# Designing a Minibinder for a 4Fe-4S Dicluster Protein

The target is a 4Fe-4S dicluster domain-containing protein from Paeniclostridium sordellii, possibly just one domain of it.

Target sequence: MIDNLGEKFKSKIKVDCTACKYCIPCPRGVNIPGCFEALNNASMFDDVESVKINMYKFIEENESDASMCIECGKCEAMCPQHINIIDKLKEVKYTFK

The starting binder has 83 residues: QFDAEKYREYLYKNIKTYAEINRFFMRILRKALLENDKEYAKAAAEFVIKMARRIYKEKNTKESYKLEKFATKRGRKVLKFVN

Computed backbone of the complex, before any changes:
Amino acid sequence: MIDNLGEKFKSKIKVDCTACKYCIPCPRGVNIPGCFEALNNASMFDDVESVKINMYKFIEENESDASMCIECGKCEAMCPQHINIIDKLKEVKYTFK
Amino acid sequence: QFDAEKYREYLYKNIKTYAEINRFFMRILRKALLENDKEYAKAAAEFVIKMARRIYKEKNTKESYKLEKFATKRGRKVLKFVN
């Protein structure tokens, strides 16, 4: 039986974001790398509420959270990882509602 | 080998808010878990816990207390997986 720590946590990653920031600036000010770090952390540690309070709430207070997205697509054109950023931001919004 | 001195120096020079510190620590833990290297992950978790406690001791604010509790919980979870 193979015990692989990295593979266990890799399956919990929701978004393969490298935080390269090529999607910044967003026209509506969405902190896309920050939103994705929060989403991945909540999933990897199975702890949505703590992440909401300790990470995502600050993004909301800066008016840079997923709810600011207008689905313009600029970020997706710039992303070298080819992330479906709009769909993933909808997941972020749902996760931390 | 996890380079604790490099991360500590970067933190104190470049990071100014508790939100930035939290993101920095979570990125360190995420990277460490993805390397599939138990000793690296152990060192990263110990660093995050130690630094979170140091920041709380230095600042002694509600925000630094929340940082310490949040980071310690995640660091300890990583330690349990590597032990």

The site is mostly helical. It includes target residues Leu5, Phe9 and Ile13, and a stretch from Glu37 to Phe58 that contains a loop carrying Asp47. The binder faces it mainly with helices 2 and 4.

All structures and binding effects here come from computer prediction, with no laboratory testing. Each mutant is made from the baseline, the best design so far, and compared with it.

## 1. A41I and F81D

Problem: Binder Ala41, in helix 3, grazes target Leu5, while Phe81, in helix 4, rests against target Leu5, Lys8 and Phe9. Is predicted binding lower or higher after A41I and F81D?

Solution: Lower, so the baseline stays. The mutant has no reliable placement on the target. A carboxylate may suit this greasy patch poorly, but either swap could be responsible.

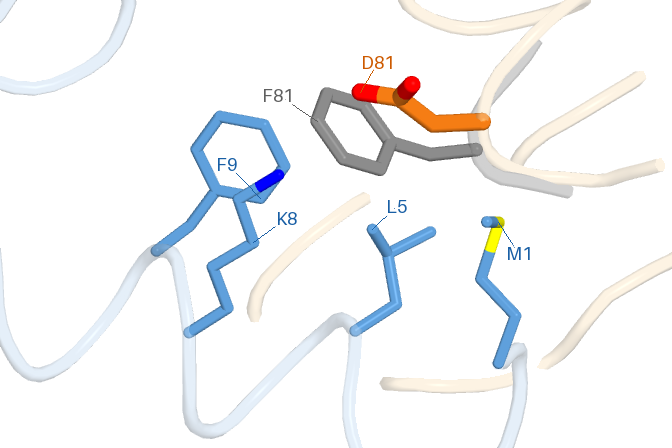
F81D beside target Leu5, Lys8 and Phe9, with the old side chain gray, the new one orange and target residues blue. Throughout, dashed lines are the polar contacts of just the one model drawn; only those that persist from model to model count as bonds in the text.

## 2. K66L

Problem: Binder Lys66, in helix 4, only brushes target Asn54. Does K66L leave predicted binding unchanged?

Solution: Yes, essentially, and the baseline stays. The lysine probably contributes little, though the mutant's pose is too uncertain to interpret.

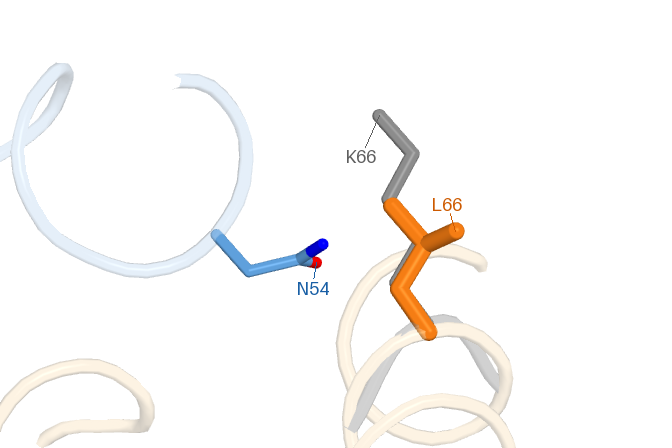
K66L near target Asn54, with the mutant laid onto the earlier design's pose.

## 3. N22E

Problem: Binder Asn22, in helix 2, hydrogen-bonds to the backbone of target Asn54. Is the N22E mutant predicted to be a stronger binder?

Solution: No, a weaker one, and it is dropped. No dependable pose emerges. Glutamate is longer and lacks the amide's ability to donate a hydrogen bond, which may break the backbone link.

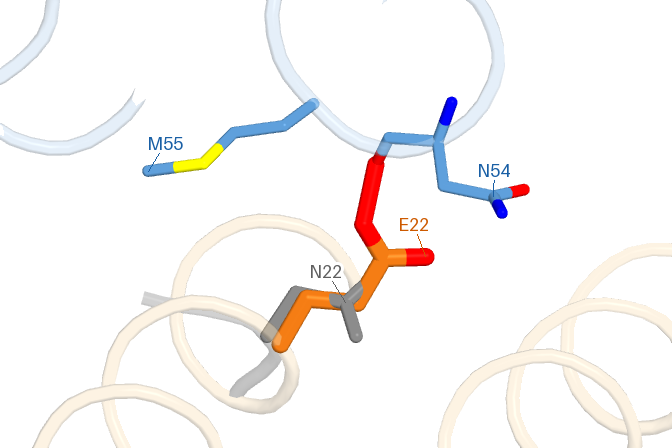
N22E beside target Asn54 and Met55.

## 4. K13R and N36D

Problem: Binder Lys13, in helix 1, has no lasting target contact, and loop residue Asn36 lies against target Gly6. How does the K13R and N36D mutant stack up on predicted binding?

Solution: Ahead, and it becomes the baseline. Arg13 also makes no lasting contact, and Asp36 only skims target Gly6. The contacts do not explain the gain, and neither swap can be credited alone.

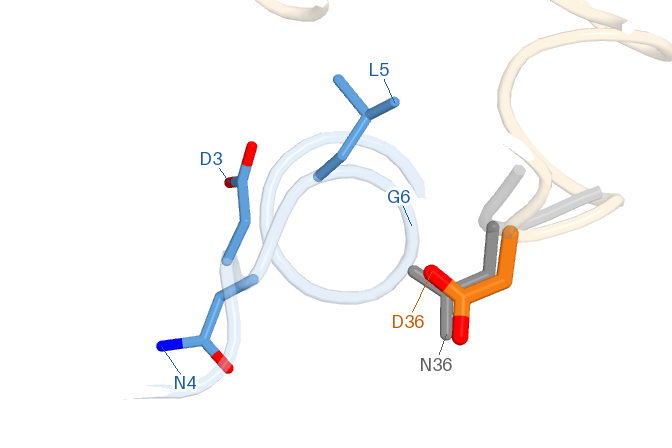
N36D near target Asp3, Asn4, Leu5 and Gly6.

## 5. K62P

Problem: Binder Lys62, in helix 4, has no regular contact with the target. Does K62P help or harm predicted binding?

Solution: It harms it greatly and is rejected. The model cannot place the mutant with confidence. Proline lacks a backbone NH and may distort this target-facing helix.

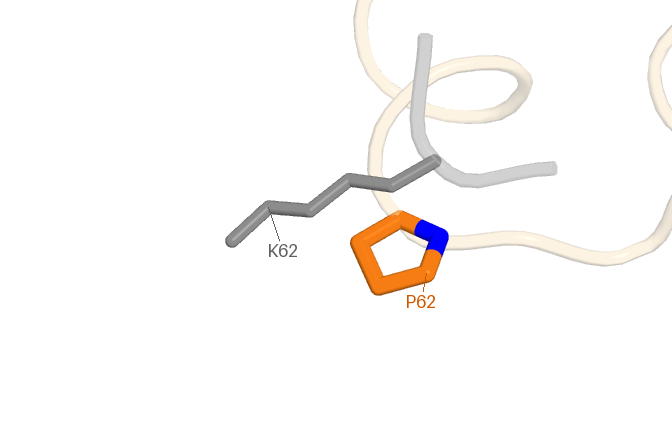
K62P, with no target residue close enough to draw.

## 6. R74M

Problem: Binder Arg74, in helix 4, hydrogen-bonds to target Asn41, leans on Asn41 and Phe45, and forms a salt bridge with Asp47. Is R74M neutral for predicted binding?

Solution: No, it is highly beneficial and joins the baseline. Met74 lies against target Phe45 and Asp47. Binder Met26, Leu29 and Leu33 now also meet Phe45, although binder Phe70 loses target Val51 and binder Phe81 loses target Lys8. Removing the charge probably lets a hydrophobic pocket close around Phe45, outweighing the lost polar bonds.

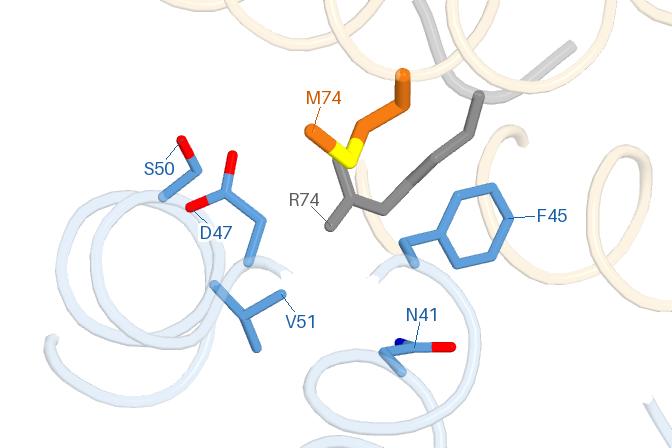
R74M among target Asn41, Phe45, Asp47, Ser50 and Val51.

## 7. F70L

Problem: Binder Phe70, in helix 4, covers target Ser50, Asn54 and Met55. Is predicted binding lower or higher after F70L?

Solution: Much lower, so Phe70 stays. Leu70 reaches only target Asn54. Binder Lys77 also loses its packing against target Asp47, and binder Val78 loses target Phe45. Leucine seems too small to seat the helix as the ring does.

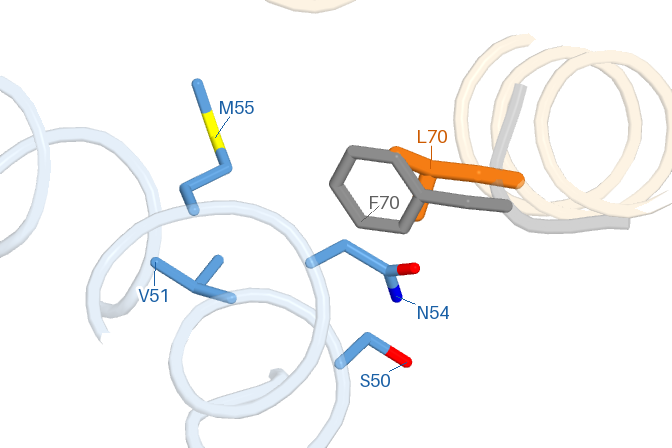
F70L beside target Ser50, Val51, Asn54 and Met55.

## 8. R23K

Problem: Binder Arg23, in helix 2, forms a salt bridge with target Glu37 and touches Met55. Does R23K leave predicted binding unchanged?

Solution: Yes, and the baseline stands. Lys23 keeps target Met55 but not the salt bridge, which suggests that this bridge is dispensable.

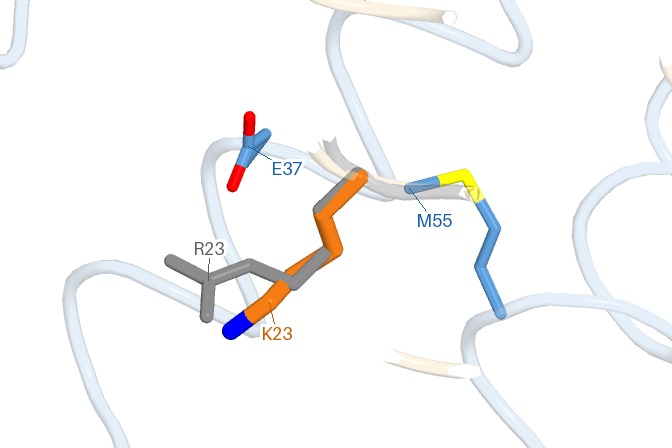
R23K with target Glu37 and Met55.

## 9. K73Q and M74R

Problem: In helix 4, binder Lys73 forms a salt bridge with target Asp47 and hydrogen-bonds to Ser50, while binder Met74 touches target Phe45 and Asp47. Is the K73Q and M74R mutant predicted to bind more strongly?

Solution: No, far more weakly, and it is discarded. Gln73 has no lasting contact. Arg74 touches target Phe45 and restores its bonds to Asn41 and Asp47, but helix 2 loses contacts, including binder Met26 with target Phe45. Undoing R74M plausibly accounts for much of the drop, while the cost of K73Q alone is unknown.

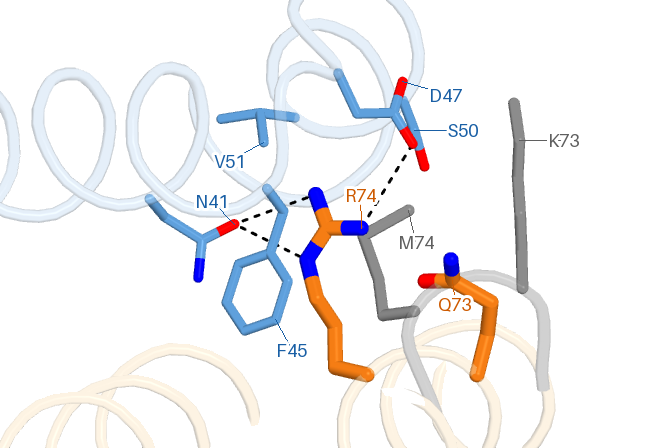
K73Q and M74R near target Asn41, Phe45, Asp47, Ser50 and Val51.

## 10. F81A

Problem: Binder Phe81, near the end of helix 4, now rests only on target Phe9. How does the F81A mutant stack up on predicted binding?

Solution: Ahead, and it is the new baseline. Ala81 still touches target Phe9. A methyl group may fit with less crowding, while avoiding the charge that F81D introduced.

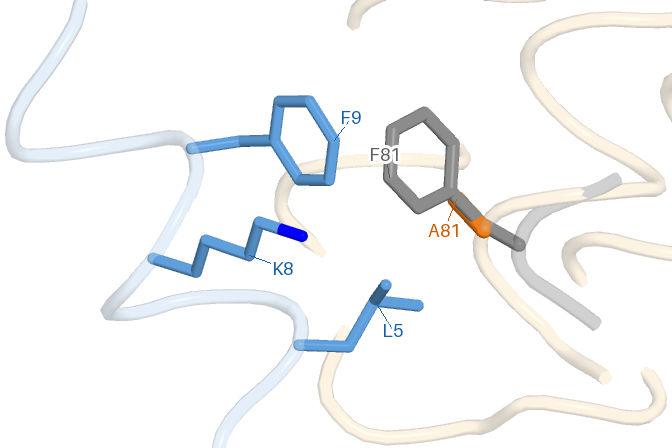
F81A beside target Leu5, Lys8 and Phe9.

## 11. Y18E

Problem: Binder Tyr18, in helix 2, makes no sustained target contact. Does Y18E help or harm predicted binding?

Solution: Neither, really, so Tyr18 stays. Glu18 also stays clear of the target, which probably explains the tolerance.

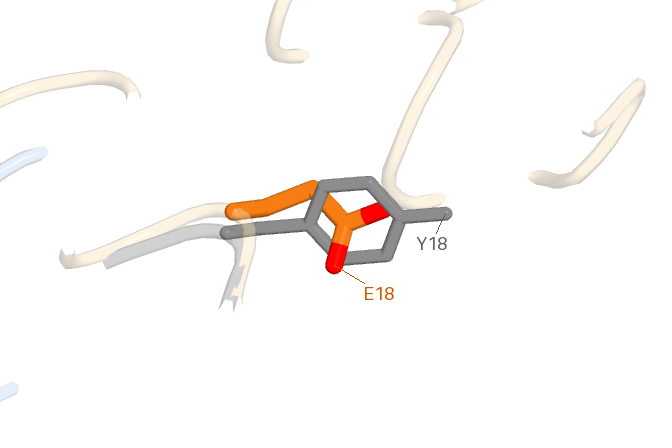
Y18E, with no target residue near enough to show.

## 12. M26F

Problem: Binder Met26, in helix 2, nestles against target Asn41, Phe45 and Met55. Is M26F neutral for predicted binding?

Solution: No, it is detrimental and is dropped. Phe26 keeps those partners and adds target Val51. However, binder Arg30 loses its bonds to target Glu37 and Asn41, and binder Phe70 loses target Ser50. The rigid ring may push neighbours out of position.

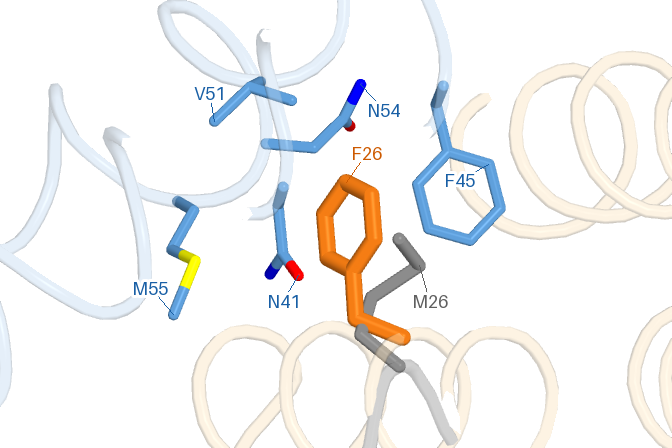
M26F among target Asn41, Phe45, Val51, Asn54 and Met55.

## 13. R23L

Problem: In the current baseline, binder Arg23 lies against target Met55. Is predicted binding lower or higher after R23L?

Solution: Neither, and the baseline is kept. Leu23 holds the same contact. Like the lysine before it, it suggests that a hydrocarbon stretch is enough here.

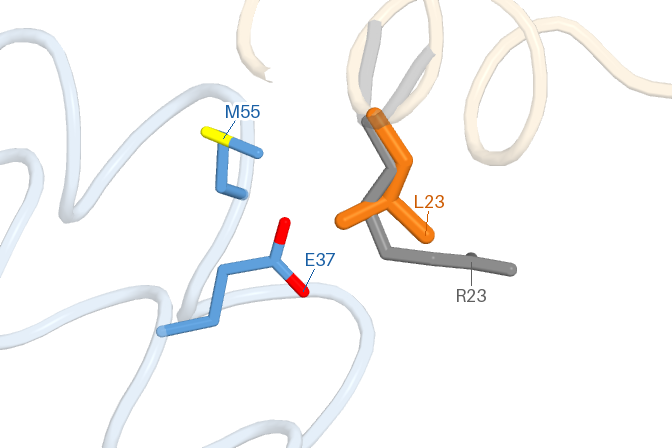
R23L with target Glu37 and Met55.

## 14. K77I

Problem: Binder Lys77, in helix 4, hydrogen-bonds to the backbone of target Phe45 and lies along Phe45 and Asp47. Does K77I leave predicted binding unchanged?

Solution: Yes, about the same, so Lys77 remains. Ile77 keeps only the packing on target Phe45. The hydrogen bond may add little, or nonpolar contact may offset its loss.

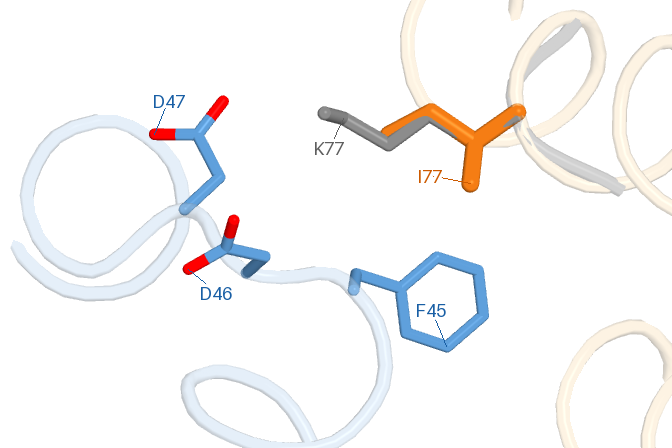
K77I beside target Phe45, Asp46 and Asp47.

## 15. A19E and E35D

Problem: Binder Ala19, in helix 2, touches target Phe58, and loop residue Glu35 grazes target Leu5 and Gly6. Is the A19E and E35D mutant predicted to be a stronger binder?

Solution: No, it binds about as well in the model and is not adopted. Glu19 still meets target Phe58, while Asp35 has no lasting contact. Both positions seem peripheral enough to accept these changes.

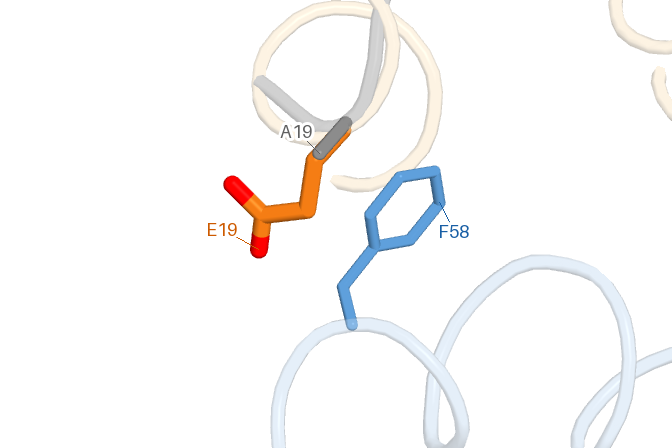
A19E beside target Phe58.

## 16. M26Y and A81I

Problem: Binder Met26 touches target Asn41, Phe45 and Met55, and binder Ala81 touches target Phe9. How does the M26Y and A81I mutant stack up on predicted binding?

Solution: Far behind, and it is rejected. Ile81 still touches target Phe9. Tyr26 keeps the old partners and adds packing and a backbone hydrogen bond with target Val51. Yet binder Phe70 loses target Ser50 and Met55, and binder Met74 loses target Asp47. Crowding like that suspected for M26F is plausible, but the bulkier Ile81 may share the blame.

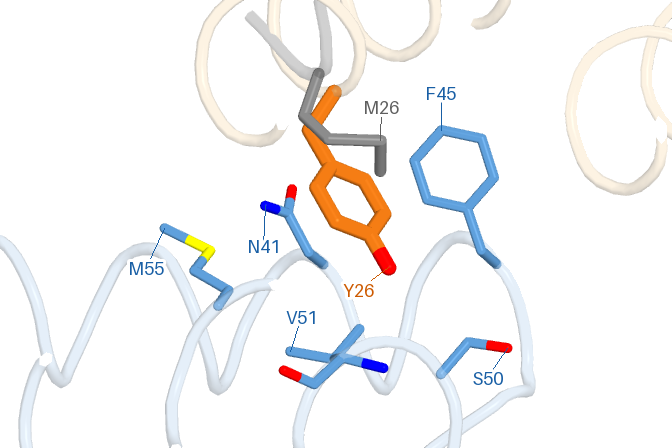
M26Y among target Asn41, Phe45, Ser50, Val51 and Met55.

## 17. F70Y and K73R

Problem: Binder Phe70 covers target Ser50, Asn54 and Met55, and binder Lys73 bonds to target Asp47 and Ser50. Do F70Y and K73R together help or harm predicted binding?

Solution: They harm it, and neither is kept. Arg73 preserves both bonds, but Tyr70 loses target Met55. Binder Asn22 loses its backbone hydrogen bond, and binder Met26 leaves target Asn41 and Phe45. The added hydroxyl may shift the fit, though the swaps are not tested separately.

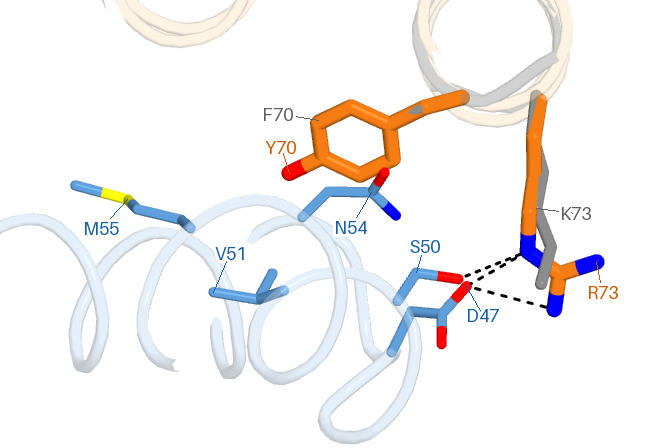
F70Y and K73R near target Asp47, Ser50, Val51, Asn54 and Met55.

## 18. D37Q and F70W

Problem: Binder Asp37, in a loop, has no lasting target contact, while binder Phe70 sits on target Ser50, Asn54 and Met55. Are D37Q and F70W together neutral for predicted binding?

Solution: No, they are severely detrimental, and the baseline holds. Gln37 makes no lasting contact, and Trp70 merely brushes target Asp47 and Ser50. Binder Asp36 gains a hydrogen bond to the backbone of target Leu5. Tryptophan is probably too large for this spot, although D37Q cannot be cleared.

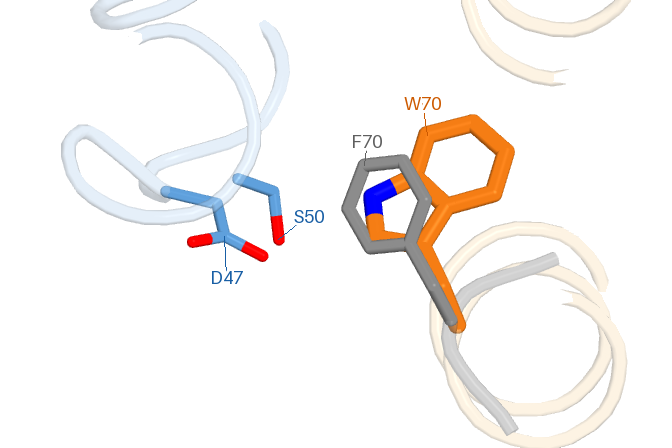
F70W near target Asp47 and Ser50, with the old binder laid onto the new pose.

## 19. D36S

Problem: Binder Asp36, in the loop after helix 2, skims target Asn4, Leu5 and Gly6. Is predicted binding lower or higher after D36S?

Solution: Essentially the same, so Asp36 stays. Ser36 lightly touches target Ile2, Asp3 and Gly6. A negative charge appears unnecessary here.

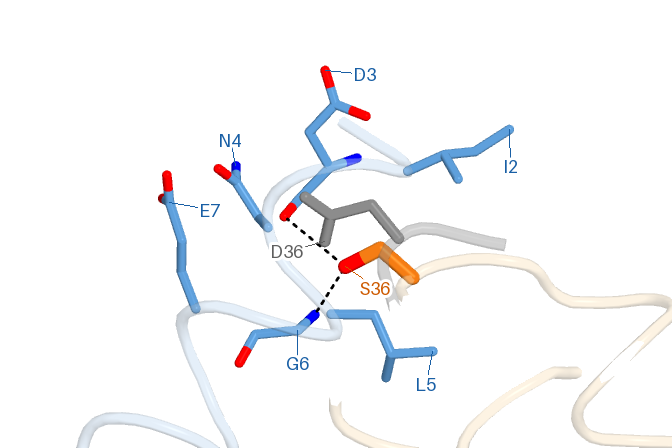
D36S near target residues Ile2 through Glu7.

## The final design

The best design is mutant 10, which carries K13R, N36D, R74M and F81A. Its predicted binding is far better than the starting binder's, and its interface is modelled with confidence.

Final sequence: QFDAEKYREYLYRNIKTYAEINRFFMRILRKALLEDDKEYAKAAAEFVIKMARRIYKEKNTKESYKLEKFATKMGRKVLKAVN

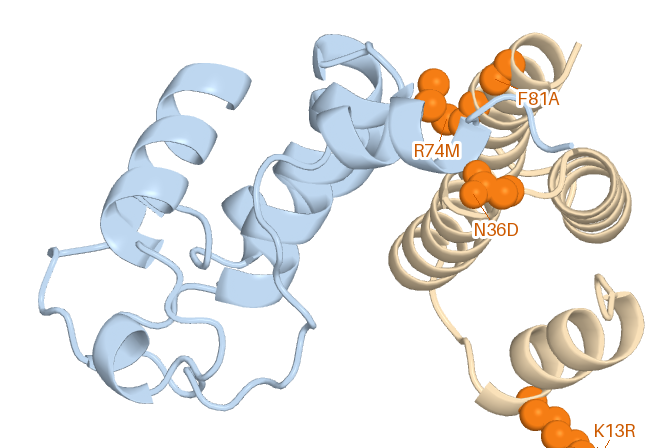
The final complex, with the target pale blue, the binder pale orange and side chains that differ from the start as orange spheres.

## What this target wants from a binder

The predictions favor a hydrophobic pocket around target Phe45, built from binder Met26, Leu29, Leu33, Met74 and Val78. Flexible methionine is preferred to aromatic rings at 26 and to arginine at 74. Binder position 70 does best with phenylalanine over target Ser50, Asn54 and Met55. Against target Phe9, which binder Leu33 and Leu34 also touch, a small alanine is favored at 81.

Polar contacts border this core. The predictions favor keeping binder Asn22 for its bond to the backbone of target Asn54. Binder Arg27 and Arg30 pair with target Glu37, and binder Lys73 with target Asp47, though none is tested alone. Binder positions 18, 19, 23, 35, 36 and 77 tolerate the swaps tried.

The predictions argue against proline at binder position 62, glutamate at 22, arginine at 74, and added bulk that gains a contact while displacing its neighbours.